# Substitutions in a minibinder against a Mucilaginibacter transferase

The target is a 4'-phosphopantetheinyl transferase superfamily protein from Mucilaginibacter.

Target sequence: MISTGNDVVSLSAIDITRTKLPNFYSKILSTPESVLYNEAVAATLPFENFVWLLWSIKESAYKYLQRINPELIFTPVMVVGDQLQVPYDYKPTAFGKNELSGAGFKDQLTFDTTVTFGQNTIYSKSLVYTDAIVTVVHSSKNFEDTFWGIKWIDNTDNENQSAVVREFLLDNLHKLCGLDNITISKNRNAIPVLLKGSEETDIPISLSHHGHFVAYSFQHF

Starting binder sequence: MIDLTGLSPRELYARARNEMQDAGFASYFNGFAKRFAREEGVSMSDDAAAKKMVDEFVKFFYLN

Structure prediction before any mutation:
């Protein structure tokens, strides 16, 4: 079954002091995942950003799996990241007041992981900036048909975040895939779906927002 | 941080949800609420259940 999931984190909107507290980050990270913060990872990002990277991976994985199994309940420590790989030649750079979208991640340096939740194994790719993290997951290591976007927004009101990310997705469905006359709705399980007229398409979509950032992902071949 | 003073159960639930969304933990809050509803046999549309769930979430997430 084809699905998608993504999550965006605004690193300027996190509570750095609280994130560093063991009582807090143990609600996100399982004990085995602490070893993922090795010398290579620590050389590229501070611990608080590593915690939020893992959070974005876990939430993306949950959203992917929830579309397939709506009964699934998110328990972060049971969604386990592994085999975290830092891209070669990574330089921390701010995303800033920018907009980026694409297919696959061919021209991007990504942090890659394998994610397990129960008997499910999925893979993640993350774009890591000094001010934002966006993570997208897929059922294989080949992301060629995985479309993604990230955009900075000025107005962080929840209603505006939701409106802008929907517009951003629809615009890029048109620009990248030539899709028109489509709308975004939610199914009976409150999962976002793409409609053409009154009929649900076979194109899975995922939307996320946090602070000044909105992001989408979709699968289309 | 969630402010608990003077809010009706409906206002408390909405405040907690919005604060978690702003913090990037919307799915965590929603998952906790679903698990609470399942385990207690209740609905979050019931004001008393929603208040109890939020009180438990605050204890778990902020106080310990």
């Amino acid at each position: 079954m084809i699905s998608t999931g993504n999550d965006v984190v605004s690193l300027s909107a996190i509570d750095i002091t609280r994130t560093k507290l063991p009582n807090f980050y143990s609600k996100i990270l399982s004990t085995p995942e602490s070893v993922l913060y090795n010398e290579a990872v620590a050389a590229t990002l501070p611990f608080e950003n590593f915690v939020w990277l893992l959070w974005s991976i876990k939430e993306s994985a949950y959203k992917y799996l929830q579309r397939i199994n709506p009964e699934l309940i998110f328990t972060p420590v049971m969604v386990v990241g592994d085999q975290l790989q830092v891209p070669y030649d990574y330089k921390p750079t701010a995303f800033g007041k920018n907009e980026l979208s694409g297919a696959g991640f061919k021209d991007q340096l990504t942090f890659d992981t394998t994610v397990t939740f129960g008997q499910n194994t999925i893979y993640s790719k993350s774009l890591v900036y000094t001010d934002a993290i966006v993570t997208v997951v897929h059922s294989s290591k080949n992301f060629e048909d995985t479309f993604w976007g990230i955009k900075w927004i000025d107005n962080t009101d929840n209603e505006n975040q939701s409106a802008v990310v929907r517009e951003f997705l629809l615009d890029n469905l048109h620009k990248l895939c030539g899709l028109d006359n489509i709308t975004i709705s939610k199914n009976r399980n409150a999962i976002p779906v793409l409609l053409k007229g009154s009929e649900e398409t076979d194109i899975p979509i995922s939307l996320s927002h946090h602070g000044h950032f909105v992001a989408y992902s979709f699968q289309h071949f | 941080m969630i402010d608990l003073t003077g809010l009706s159960p409906r206002e408390l639930y909405a405040r907690a949800r919005n604060e978690m969304q702003d913090a990037g933990f919307a799915s965590y809050f929603n998952g906790f609420a679903k698990r609470f509803a399942r385990e207690e046999g209740v609905s979050m549309s019931d004001d008393a259940a929603a208040k109890k769930m939020v009180d438990e979430f605050v204890k778990f997430f902020y106080l310990n």

All structures and binding outcomes here are computed predictions, and none has been measured in the laboratory.

## Binder helix 3 at target R18, F24 and K27

The first step, F61->L, replaces a binder ring that rests against target R18 and F24, at a position whose backbone hydrogen bonds to R18. The substitution is predicted to impair binding and is dropped. The variant cannot be placed reliably on the target. Leucine is hydrophobic too, so the missing feature may be the broad aromatic face, which suits both arginine and phenylalanine neighbours.

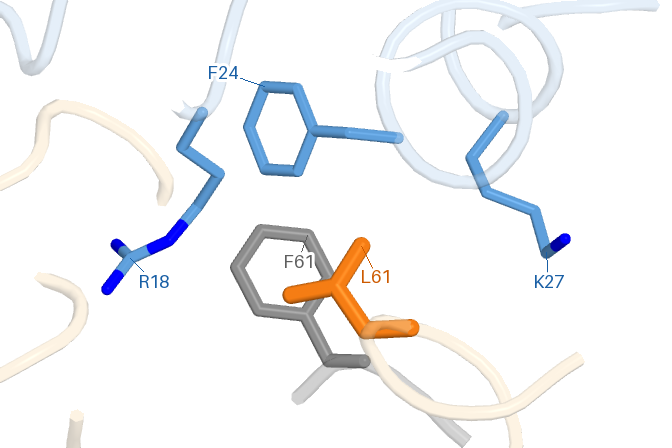
F61->L beside target R18, F24 and K27, with the old side chain in gray, the new one in orange and target residues in blue. In every panel, a dashed line is a polar contact in that particular model; the discussion ignores those that don't recur across predictions.

F60->H changes the adjacent binder residue, which meets target K27 through packing and a backbone hydrogen bond. Computed binding goes up sharply, and the variant becomes the parent sequence. Histidine keeps both contacts. Elsewhere, binder R35 gains a hydrogen bond to the backbone of target F74, while binder G24 and Y28 lose hydrogen bonds and F25 leaves target I28. A smaller, polar ring may suit the charged lysine, but the contacts do not explain so large a gain.

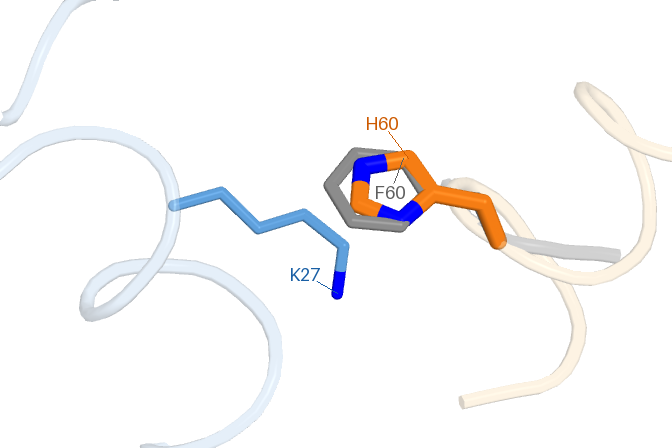
F60->H next to target K27.

F61->I puts a branched aliphatic side chain in place of the binder ring, which now touches target R18, F24 and K27. The variant ranks far lower and is discarded. No dependable binding mode emerges, again suggesting that hydrophobicity alone cannot replace the ring.

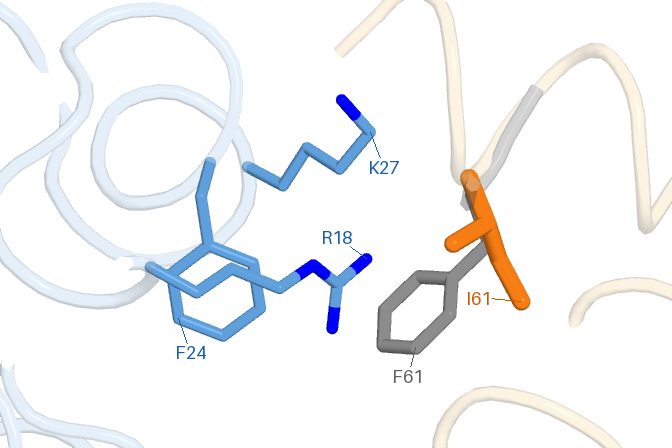
F61->I, overlaid on the parent's pose, with target R18, F24 and K27.

## Binder helices 2 and 3 along target I73 and R18

R38->D reverses the charge of a helix 2 residue that lies against I73 in a target loop. The predicted effect is neutral, so the parent sequence stays. Aspartate only grazes I73, which suggests that the arginine's packing contributes little.

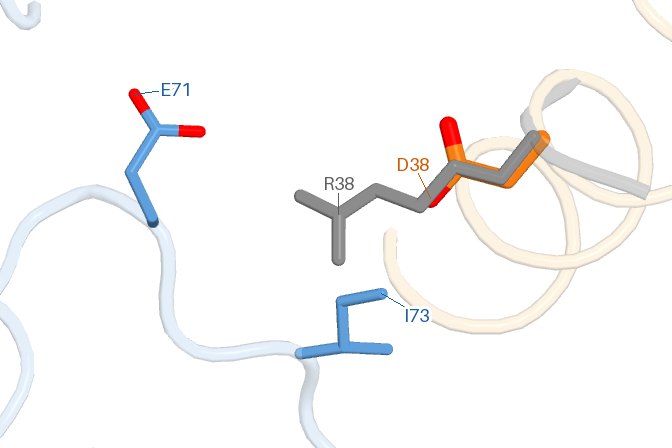
R38->D near target E71 and I73.

R38->T exchanges the same arginine, with its contact to target I73, for a short, uncharged residue. Computed binding is about the same, and arginine is retained. Threonine makes no lasting contact with the target, and binder F61 loses its packing against target K27. Neither length nor positive charge appears necessary at position 38.

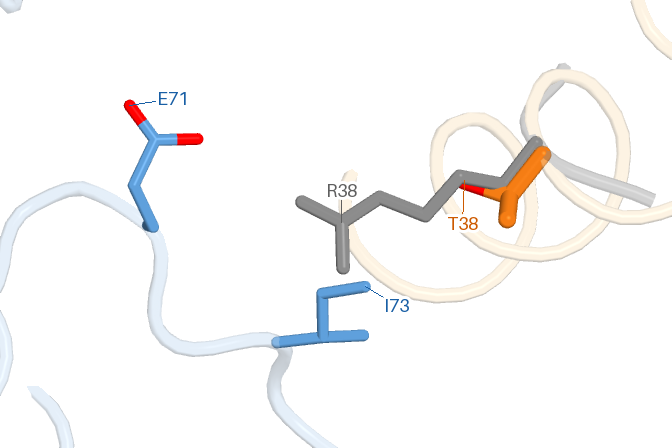
R38->T with target E71 and I73.

Back in helix 3, F61->S places a small polar group where the ring meets target R18, F24 and K27. The predicted effect is strongly negative, and F61 stays. The modelled complex is too uncertain to assign contacts. As with leucine and isoleucine, the likely cause is the loss of an aromatic anchor.

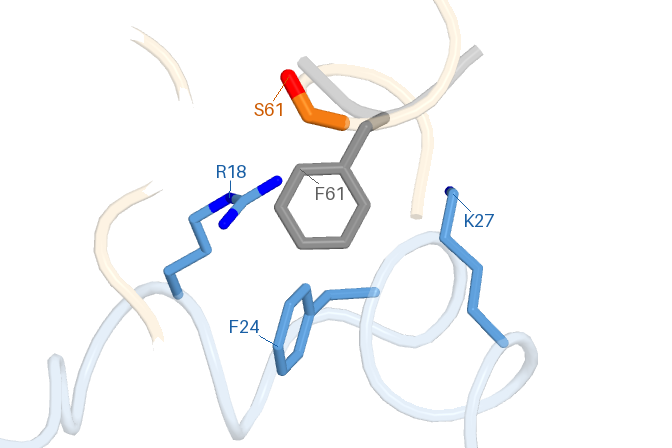
F61->S, superimposed on the parent's pose, with target R18, F24 and K27.

Y62->E replaces the binder tyrosine that leans on target R18. The variant ranks level with the parent sequence and is not carried forward. Glutamate hydrogen bonds to target N23 instead. Binder G24, F25 and R38 gain contacts, while binder A23 loses its hydrogen bond to target H210, so gains and losses may cancel.

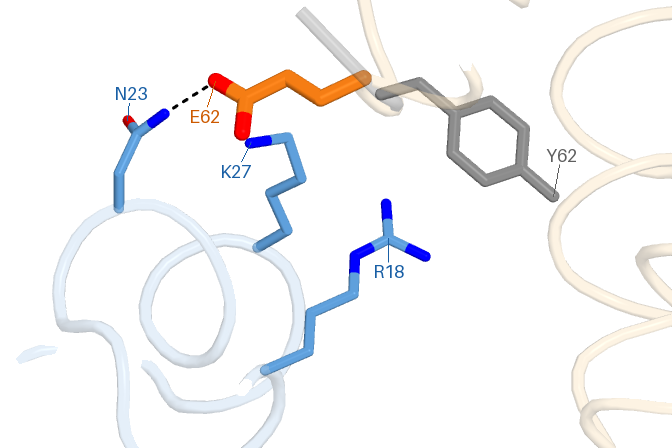
Binder Y62->E among target R18, N23 and K27.

## Binder helices 1 and 2 at target H210 and the I73 loop

D22->R reverses a charge in helix 1, where aspartate only brushes target N158 and H210. This substitution is predicted to improve binding and enters the parent sequence. Arginine makes just a glancing contact with H210, and binder F61 no longer packs against target K27. The contacts leave the gain unexplained, although a longer-range charge effect is possible.

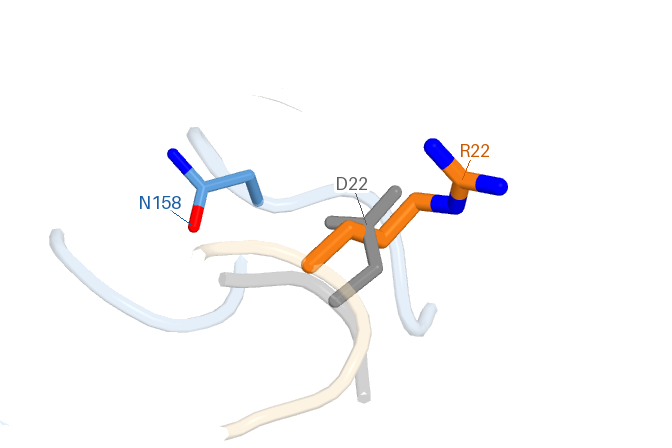
D22->R near target N158.

In helix 2, K34->R keeps the positive charge of a residue resting on target I73. Computed binding holds steady, and lysine remains. Arginine preserves that packing and hydrogen bonds to the backbone of target P70, E71 and L72, while binder R35 loses contact with I73. The added bonds may do little more than replace bonds to water.

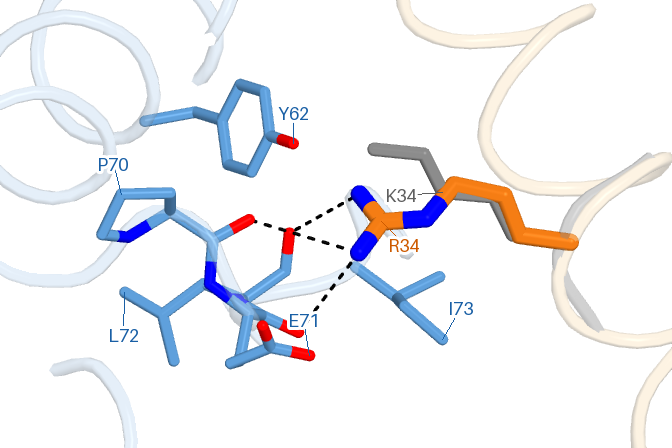
K34->R with target Y62, P70, E71, L72 and I73.

A23->N enlarges a helix 1 residue whose backbone hydrogen bonds to target H210. The ranking is essentially unchanged, and the parent sequence keeps alanine. Asparagine lacks that bond and scarcely reaches H210, so the bond seems dispensable.

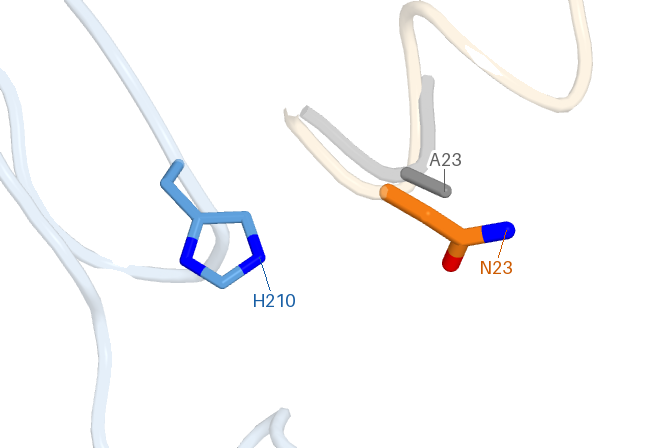
Binder A23->N beside target H210.

## Binder helices 1 and 2 and the target's W52 and W55 patch

F25->M swaps a rigid ring in helix 2 for a flexible chain, at a site touching target F24, W52 and W55. The variant ranks higher and becomes the parent sequence. Methionine keeps these partners and also reaches target I28. Binder G24 regains its backbone hydrogen bond to target W55, and binder R38 and F61 pack against target I73 and K27, respectively, while binder S27 loses contact with target Y62. Methionine probably adapts more closely to this hydrophobic patch.

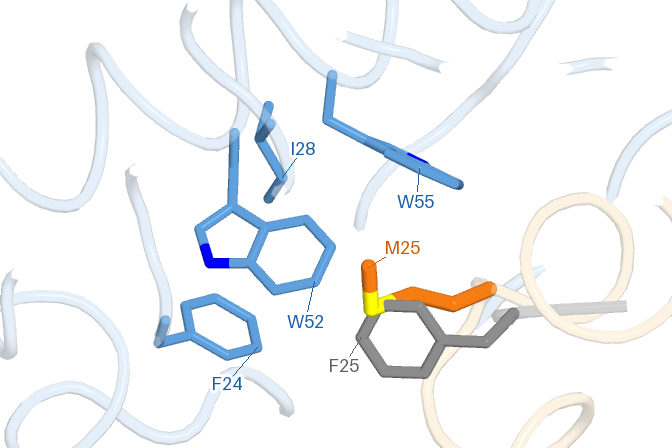
F25->M against target F24, I28, W52 and W55.

The next step, E40->R, reverses the charge of a helix 2 residue with no persistent target contact. Predicted binding stays about where it was, and the substitution is left out. Arginine also finds no steady partner. Binder R38 gains a salt bridge to target E71, apparently to little effect.

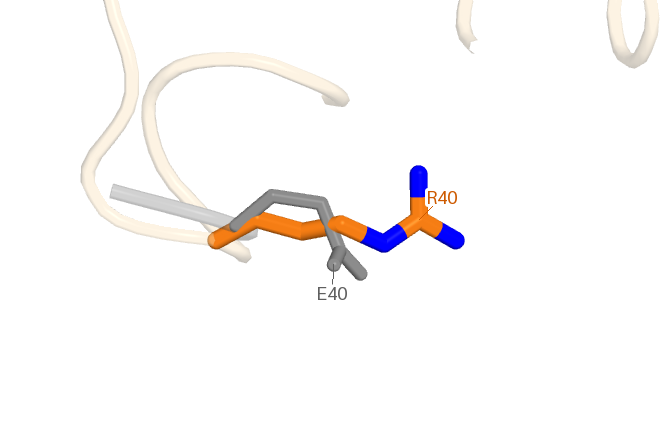
E40->R, with no target residue close enough to show.

R22->P replaces the helix 1 arginine that skims target H210. Computed binding goes down steeply, so arginine stays. Proline packs against target W52 and H210, and binder S27 regains target Y62. However, binder G24 loses its bond to target W55, and binder M25 loses target F24 and I28. Proline restricts the backbone and has no amide hydrogen, so it may distort the segment that positions M25.

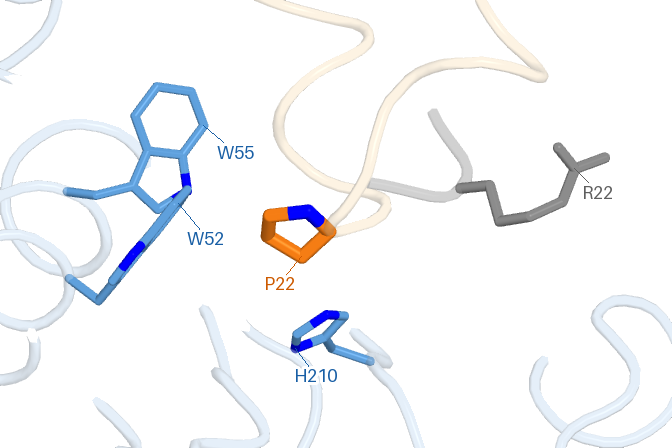
R22->P with target W52, W55 and H210, the parent binder overlaid on the variant's pose.

R17->L removes a charge from a helix 1 position that has no stable contact with the target. The predicted effect is neutral, and the parent sequence is kept. Leucine does not engage the target either, which probably accounts for the result.

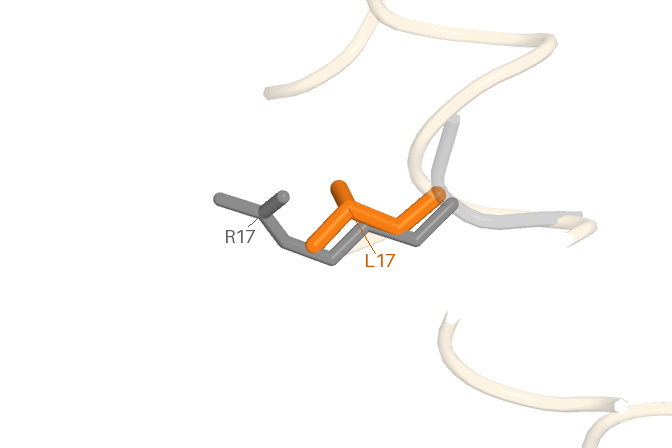
R17->L, with no target residue within drawing range.

N18->K adds a charge at the next binder position, also without a regular target partner. The variant ranks about the same and is not adopted. Lysine forms no lasting contact, and added positive charge in helix 1 does not appear to be a general benefit.

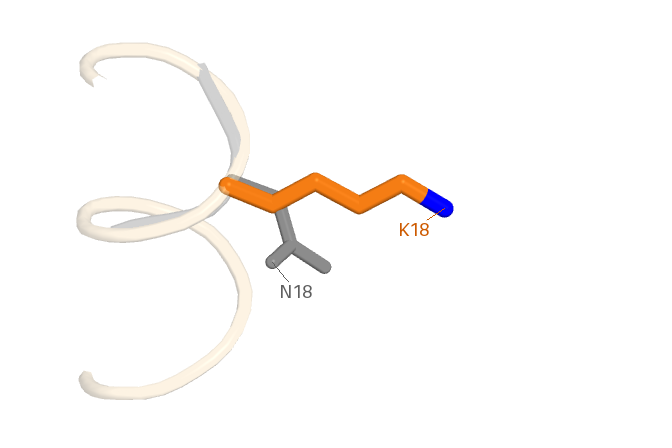
N18->K, with no target residue near enough to appear.

## The whole interface

The highest-ranked design combines F60->H, D22->R and F25->M. It ranks far higher than the starting sequence, and its interface is predicted with confidence.

Final binder sequence: MIDLTGLSPRELYARARNEMQRAGMASYFNGFAKRFAREEGVSMSDDAAAKKMVDEFVKHFYLN

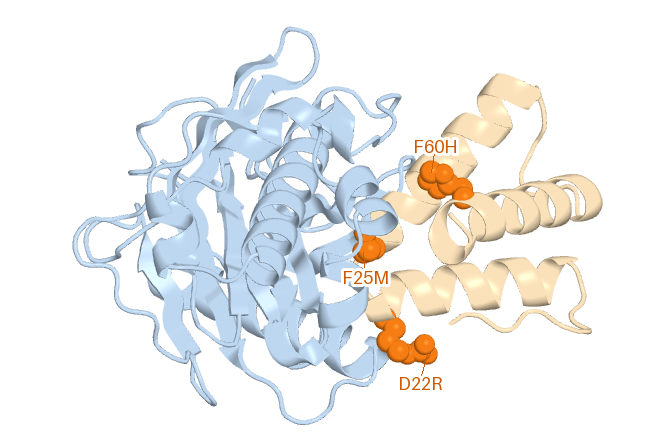
The final complex, with the target in pale blue, the binder in pale orange and the side chains from D22->R, F25->M and F60->H as orange spheres.

The predictions favor a binder with two hydrophobic anchors: an aromatic F61 against target R18, F24 and K27, and a flexible M25 against target F24, I28, W52 and W55. They prefer histidine to phenylalanine at binder position 60, beside target K27, and arginine to aspartate at position 22. Around these, binder G24, S27 and R35 hydrogen bond to target W55, E59 and T75, respectively, and binder Y28 lies against target K27, W55 and P76, although no step tests those positions.

The substitutions tried at binder positions 17, 18, 23, 34, 38, 40 and 62 leave computed binding about unchanged, even when they add hydrogen bonds or a salt bridge. The predictions argue against aliphatic or small polar residues at position 61, and against proline at position 22.